Target, methionine synthase: MPAEIINEISEFLQKGRAKNVKKLVEEALEQGLDPKEILNDGLLAGMMIVGGKFKRNEVFVPEVLVAARAMSAGISILEPKLVEVGNEPIGKAVVGTVKGDLHDIGKNLVVMMLKGAGFEIYDLGTDVDADTFIAKAEEVGADVIGMSALLTTTMPNMKDVIDELNEKGLREKYIVMVGGAPVNDTFAQQIGADYYTADAPSAAEVAKEAVLKRKSA

Starting binder: DEEEFSPEEEKFIDILLDEFLEEIKKKGGKMTKKELREEFYEILSIPKNPSLRLIIVFYIFMIILLQ

All structures and effects on binding described here were predicted by computation, and none was measured.

## Candidate 1: F61I and I63A

In the binder's third helix, Phe61 had no steady target contact, while Ile63 lay against the target's Met47, Gly51 and Phe54. With F61I and I63A, computed binding went up, and this candidate became the running best. The binder shifted, bringing Ile61 onto the target's Leu109 and Met112, and Ala63 onto its Met47 and Met48. Binder Glu8 also gained a salt bridge to target Lys115. The smaller side chains may have helped the helix settle into this hydrophobic surface.

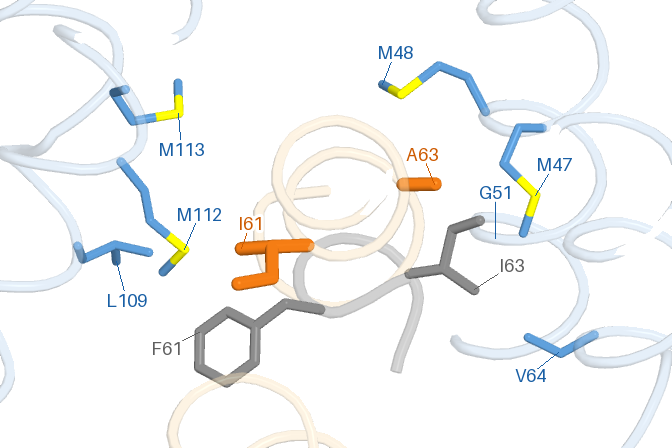
F61I and I63A near target Met47, Met48, Leu109 and Met112, with old side chains gray, new ones orange and target residues blue. Here and below, any dashes link polar atoms that lie close in one sampled model; a bond that most other predictions lack is treated as absent in the text.

## Candidate 2: E39Y and I64W

E39Y replaced a second-helix glutamate that touched target Leu65 and formed a salt bridge with target Arg69. I64W replaced a third-helix isoleucine resting on target Phe54. The predicted loss was large, and no reliable binding arrangement emerged. Removing the charge pair, crowding Phe54 with tryptophan, or both could have been responsible.

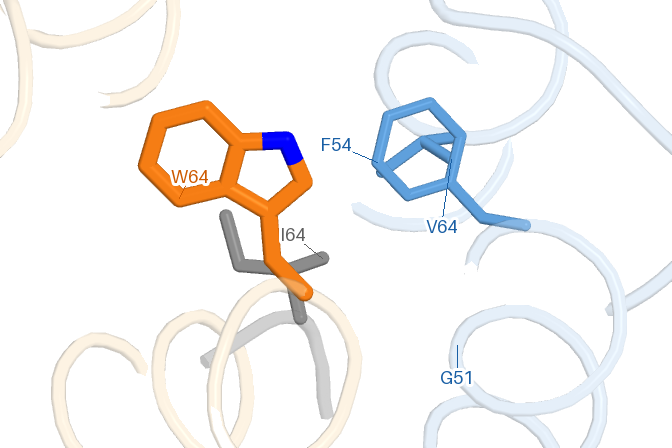
I64W beside target Gly51, Phe54 and Val64.

## Candidate 3: Y59V, I60Y and L65E

Binder Tyr59 touched the target's Leu39, Leu44 and Met71 and hydrogen-bonded to its Asn40. Binder Ile60 met target Ala68 and Met71, while binder Leu65, beyond the third helix, grazed target Lys55. Predicted affinity decreased sharply with Y59V, I60Y and L65E, and the binder could not be placed with confidence. Shrinking one hydrophobic side chain while enlarging its neighbor plausibly spoiled the fit.

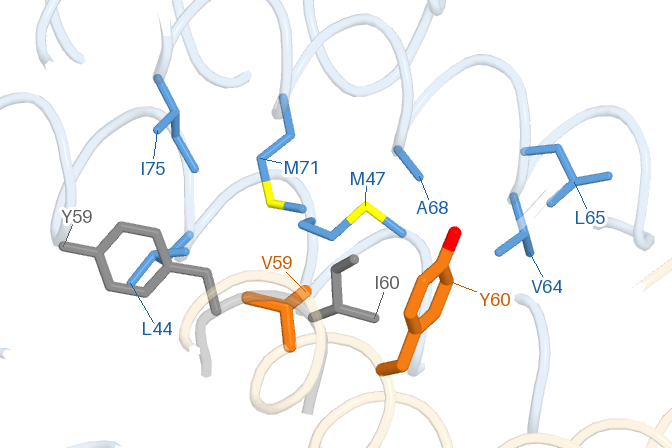
Y59V and I60Y among target Leu44, Ala68 and Met71.

## Candidate 4: I15E, E19A and F40A

In the binder's first helix, Ile15 contacted target Asn108 and Met112, and Glu19 brushed target Ile105. In its second, Phe40 rested on target Leu65. Together, I15E, E19A and F40A were predicted to be strongly deleterious. None of the new residues kept a steady target contact, probably because charged glutamate and tiny alanine were poor stand-ins for the hydrophobic Ile15 and Phe40.

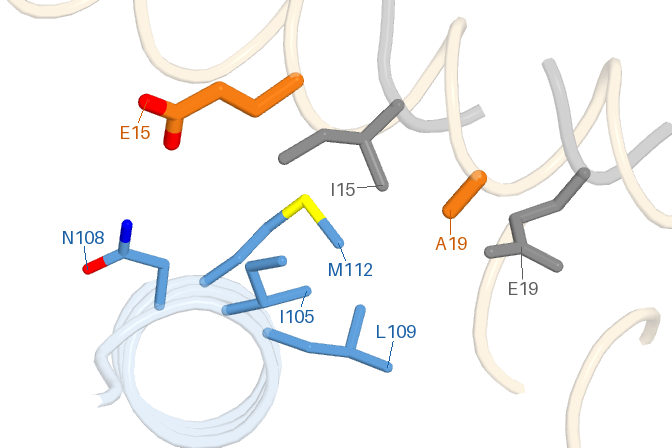
I15E and E19A facing target Ile105, Asn108 and Met112.

## Candidate 5: F20W, N49K and I64E

This candidate carried F20W, N49K and I64E. Binder Phe20 had touched target Phe54 and Val64, the loop residue Asn49 had made a backbone hydrogen bond with target Glu79, and Ile64 had leaned on target Phe54. Computed binding fell steeply, leaving no dependable model of the complex. Extra bulk and a negative charge beside the same aromatic ring may have clashed with the patch, although the loop change could also have contributed.

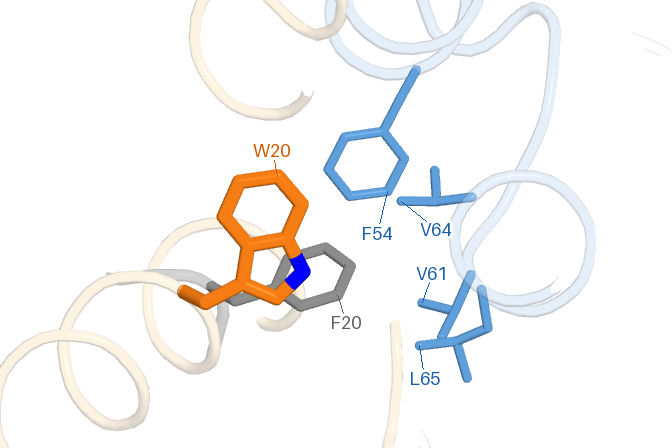
F20W, overlaid on the earlier design's pose, near target Phe54, Val61, Val64 and Leu65.

## Candidate 6: P47K and I64Y

Pro47, in the loop before the binder's third helix, touched target Ser76, and binder Ile64 sat on target Phe54. With P47K and I64Y, the binder was predicted to bind far more weakly, and its position was uncertain. Losing proline may have loosened the loop. This was also another large predicted loss involving Ile64, hinting that its site suited a compact hydrophobic side chain.

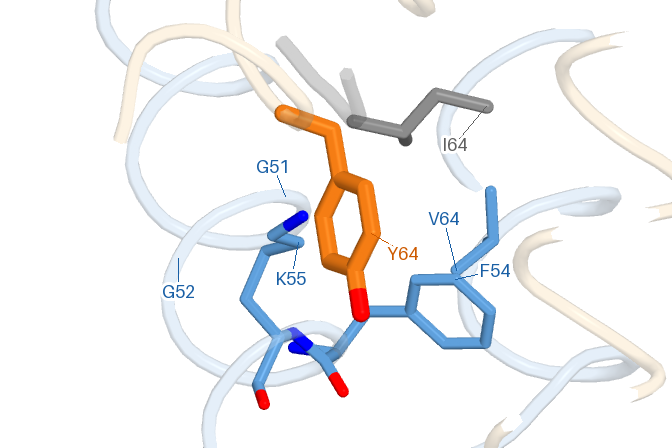
I64Y, overlaid on the earlier design's pose, near target Gly51, Phe54 and Lys55.

## Candidate 7: K11E, F12W and N49P

K11E reversed a first-helix charge paired with target Asp123. F12W enlarged a ring lying on target Val111, Met112 and Lys115, and N49P altered the loop residue whose backbone bonded to target Glu79. A large predicted loss followed, with no trustworthy placement. Each substitution offered a possible cause: glutamate would repel aspartate, tryptophan needs more room, and proline cannot donate a backbone hydrogen bond.

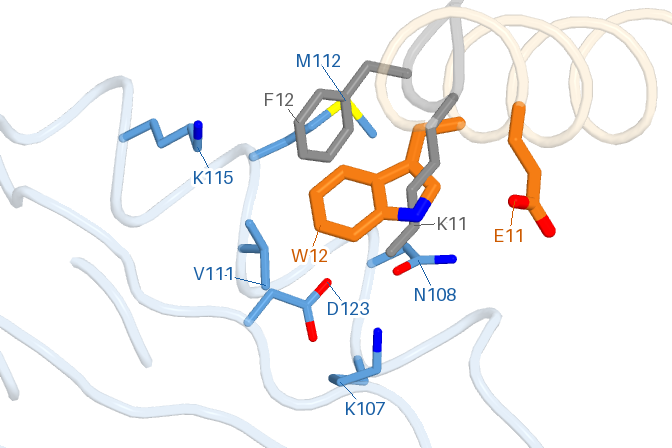
K11E and F12W, overlaid on the earlier design's pose, near target Val111, Met112, Lys115 and Asp123.

## Candidate 8: F20L, M62F and L65Q

Binder Phe20 contacted target Phe54 and Val64, binder Met62 touched target Met48 and Met113, and binder Leu65 just reached target Lys55. With F20L, M62F and L65Q, computed binding went down. Leu20 kept only target Phe54, Phe62 kept target Met48 but exchanged Met113 for Pro201, and Gln65 made no lasting contact. Leucine presumably covered less surface, and a rigid ring may have fitted less well than flexible methionine.

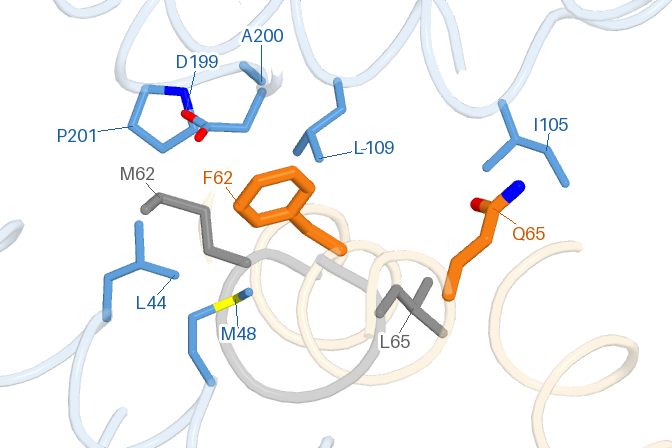
M62F and L65Q near target Met48, Leu109 and Pro201.

## Candidate 9: K27R and A63V

Lys27, in the binder's first helix, lay on target Phe54 and hydrogen-bonded to target Asn57 and the backbone of Phe54 and Lys55. Binder Ala63 touched target Met47 and Met48. K27R with A63V was predicted to be neutral and was not carried forward. Arg27 preserved these interactions except the Lys55 bond, while Val63 met target Met47, Gly51, Phe54 and Val64. Gains and losses nearby appeared to balance.

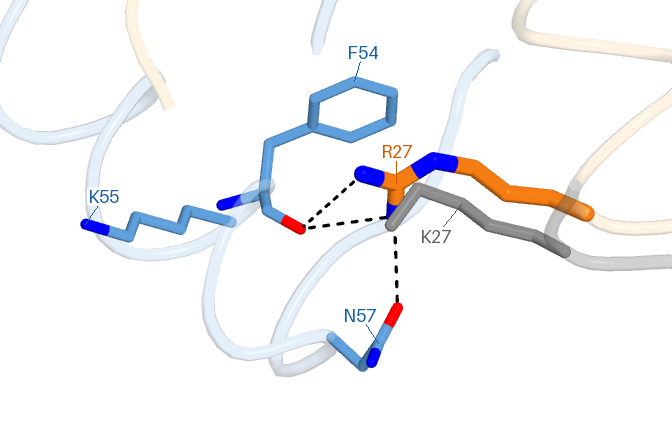
K27R beside target Phe54, Lys55 and Asn57.

## Candidate 10: K27I, I61W and I64K

K27I removed the binder's hydrogen-bonding side chain beside target Phe54, Lys55 and Asn57. I61W and I64K replaced isoleucines that touched target Leu109 and Met112, and target Phe54, respectively. Predicted affinity dropped greatly, and the complex could not be modelled with confidence. Lost hydrogen bonds, added bulk and a charge at a hydrophobic contact were all plausible causes.

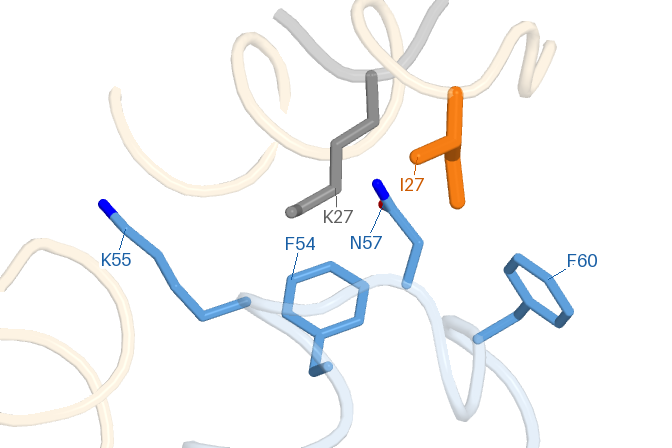
K27I near target Phe54, Lys55, Asn57 and Phe60.

## Candidate 11: I46V, S51R and I55M

Ile46, in the binder's second helix, rested on target Ser72, whereas Ser51 and Ile55 in the third had no steady partners. I46V, S51R and I55M gave a predicted gain and were carried forward as the running best. Val46 only skimmed the target, but Arg51 reached target Asn87, and Met55 settled on target Leu39 and Ile75. Binder Phe58 also picked up target Ala117. The longer side chains probably bridged gaps, though no substitution was tested alone.

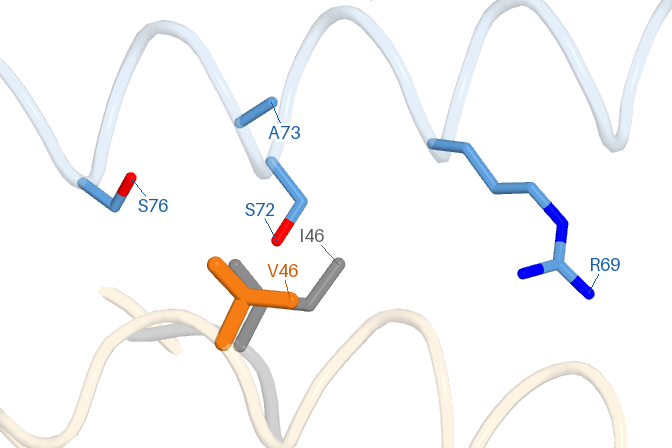
I46V near target Ser72, Ala73 and Ser76.

## Candidate 12: E19D, E42D and L54P

Binder Glu19 lightly touched target Leu109, binder Glu42 paired with target Arg69, and binder Leu54 grazed target Lys115 and Gly116. The combination of E19D, E42D and L54P was predicted to be highly deleterious. Asp42 kept the salt bridge, but Asp19 and Pro54 had no steady contacts. Binder Leu52 and Ile56 lost target Ile75 and Ser72, respectively, suggesting that proline had distorted the third helix.

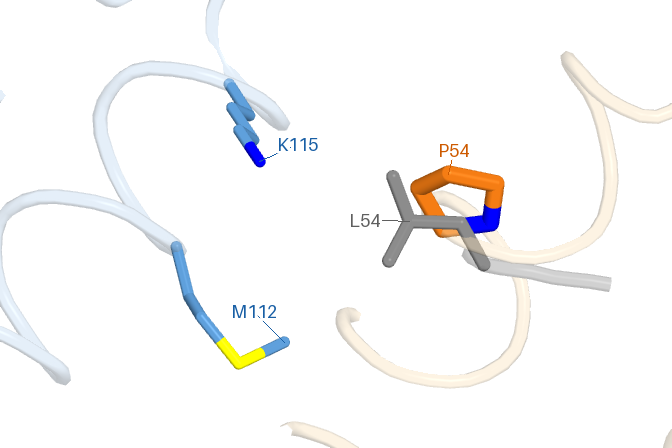
L54P near target Met112 and Lys115.

## Candidate 13: F12Y, K27R and L65S

Binder Phe12 lay on target Met112 and Lys115, binder Lys27 hydrogen-bonded to target Asn57 and the Phe54 backbone, and binder Leu65 made a backbone hydrogen bond with target Lys55. With F12Y, K27R and L65S, predicted affinity increased, making this the running best. Tyr12 stayed on target Met112, Arg27 kept the hydrogen bonds, and Ser65 retained its bond while adding target Pro201. Binder Phe20, Met31 and Leu36 also closed around target Leu65. That added hydrophobic contact may explain the gain, which could not be assigned to one substitution.

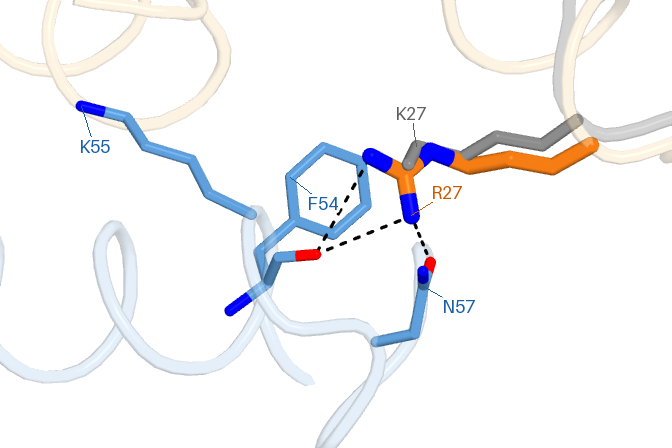
K27R next to target Phe54, Lys55 and Asn57.

## Candidate 14: P47V, L54Y and I61M

Binder Pro47 skimmed target Ser72, Ser76 and Glu79, binder Leu54 touched target Lys115 and Gly116, and binder Ile61 met target Met113. P47V, L54Y and I61M left computed binding about unchanged, so the running best stood. Val47 lay on target Ile75 and Ser76, Tyr54 kept only target Lys115, and Met61 stayed on target Met113. These positions apparently tolerated some variation among uncharged side chains.

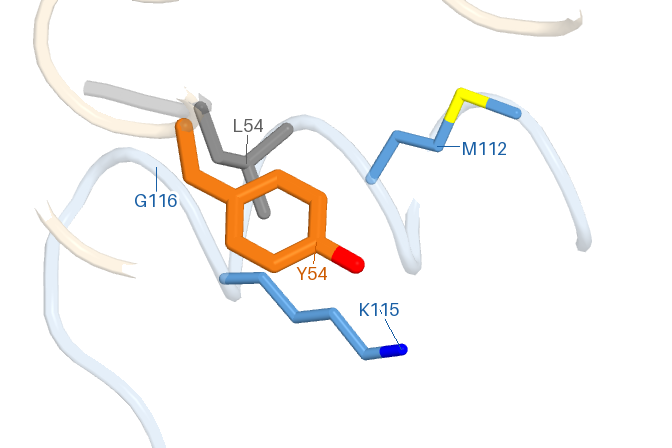
L54Y beside target Met112, Lys115 and Gly116.

## Candidate 15: R27I and M62N

R27I replaced the arginine bonded to target Asn57 and the Phe54 backbone. M62N replaced a methionine that spanned target Met48, Met113, Pro201 and Glu205 and made a backbone hydrogen bond with target Lys55. This candidate was predicted to bind more weakly. Ile27 still touched target Phe54 and Asn57 but without hydrogen bonds, and Asn62 retained only target Met48. Each site seemed to have received unsuitable chemistry: nonpolar where a donor had served, and short and polar where a long hydrophobic chain had.

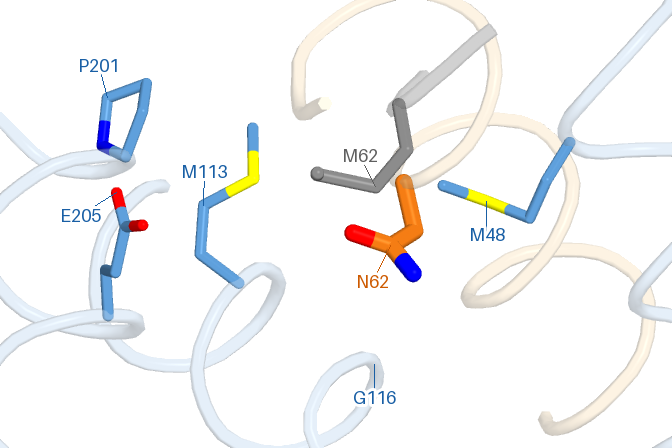
M62N among target Met48, Met113, Pro201 and Glu205.

## Candidate 16: I24M and L66M

Ile24, in the binder's first helix, contacted target Val61, and Leu66, near the binder's C-terminus, only brushed target Lys55. Predicted affinity held about level with I24M and L66M, which were not kept. Met24 remained on target Val61, and Met66 had no steady partner. One hydrophobic residue seemed to serve as well as another here.

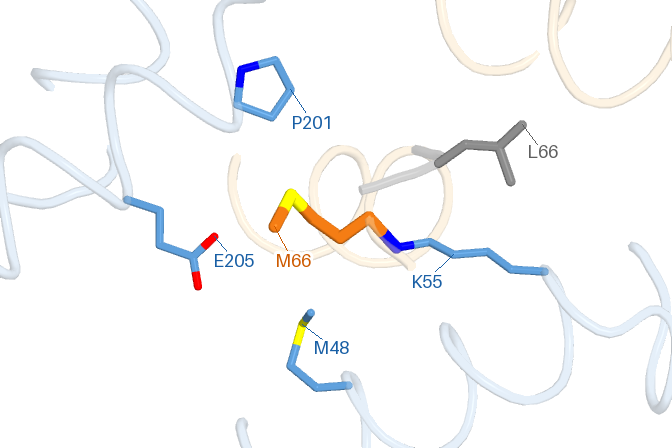
L66M near target Met48, Lys55, Pro201 and Glu205.

## Candidate 17: I24D, L54Y and I64V

Binder Ile24 touched target Val61, binder Leu54 touched target Lys115 and Gly116, and binder Ile64 touched target Phe54. The result of I24D, L54Y and I64V was a predicted loss. Asp24 and Val64 kept their partners, and Tyr54 kept target Lys115, but binder Leu36 left target Leu65. Because L54Y had appeared in a neutral candidate, likelier causes were the charge against target Val61 or valine's smaller surface.

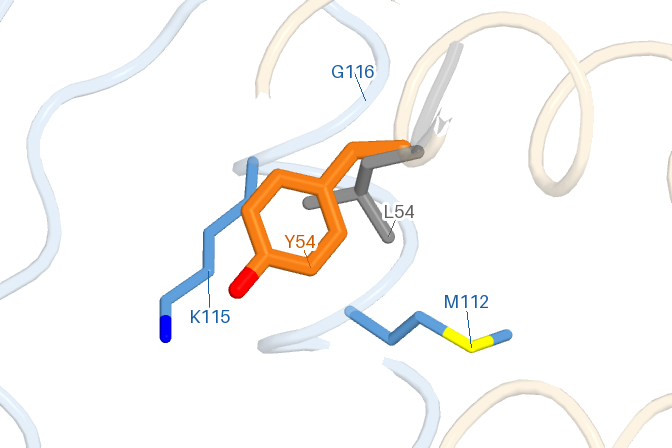
L54Y close to target Met112, Lys115 and Gly116.

## Candidate 18: E42Q and I43S

In the binder's second helix, Glu42 formed a salt bridge with target Arg69, while Ile43 lay on target Ala68 and Arg69 and made a backbone hydrogen bond with target Ser72. Computed binding went down sharply with E42Q and I43S. The binder shifted, Gln42 lost steady contact, and Ser43 touched only target Leu65. The salt bridge from binder Glu8 to target Lys115 also disappeared. Removing a charge pair and its hydrophobic neighbor together probably unseated the helix.

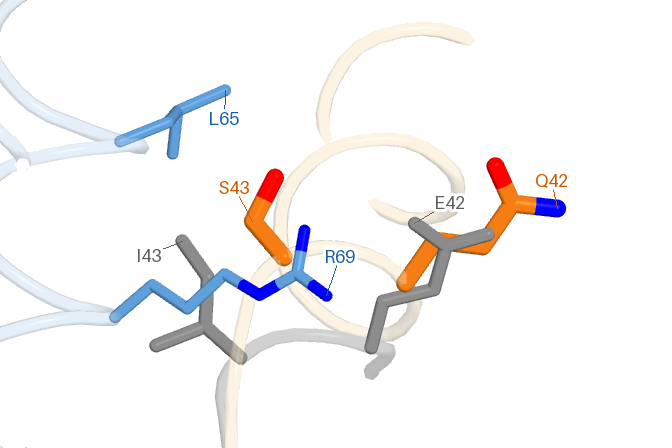
E42Q and I43S near target Leu65 and Arg69, with the old binder overlaid on the new pose.

## What the predictions favored

Candidate 13 was the best overall, with a confidently modelled interface and far higher predicted affinity than the starting binder. It carried F12Y, K27R, I46V, S51R, I55M, F61I, I63A and L65S.

Final binder: DEEEFSPEEEKYIDILLDEFLEEIKKRGGKMTKKELREEFYEILSVPKNPRLRLMIVFYIIMAISLQ

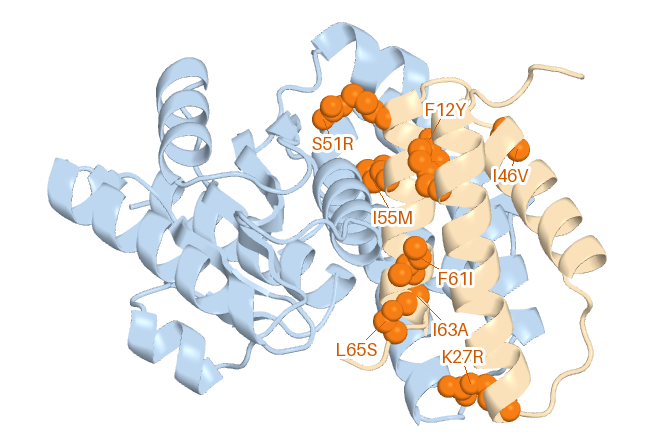
The final complex, with the target pale blue, the binder pale orange and side chains that differ from the start as orange spheres.

Because substitutions always came in groups, the preferences at individual positions remained inferences. The predictions favored a largely hydrophobic third helix in the binder: Leu52, Met55 and Ile56 around target Ile75, aromatic Phe58 and Tyr59 against target Met113 and Leu44, respectively, and Ile60 on target Ala68. They also favored isoleucine or methionine at binder position 61, a small residue at 63, flexible Met62 reaching target Met48 and Pro201, and Ile64 on target Phe54.

On the binder's other helices, they favored hydrophobic residues at 15, 20, 24, 40 and 43, covering target Met112, Val61, Leu65 and Ala68. The preferred polar contacts were lysine or arginine at binder position 27 for target Asn57 and the Phe54 backbone, binder Glu39 and Glu42 for target Arg69, binder Glu8 for target Lys115, and the binder's loop backbone for target Glu79.

The predictions argued against placing charges on the hydrophobic patches, putting bulky rings at binder positions 60 to 62 or 64, introducing proline at 49 or 54, and giving up the hydrogen bonds at 27 or the salt bridges to target Arg69.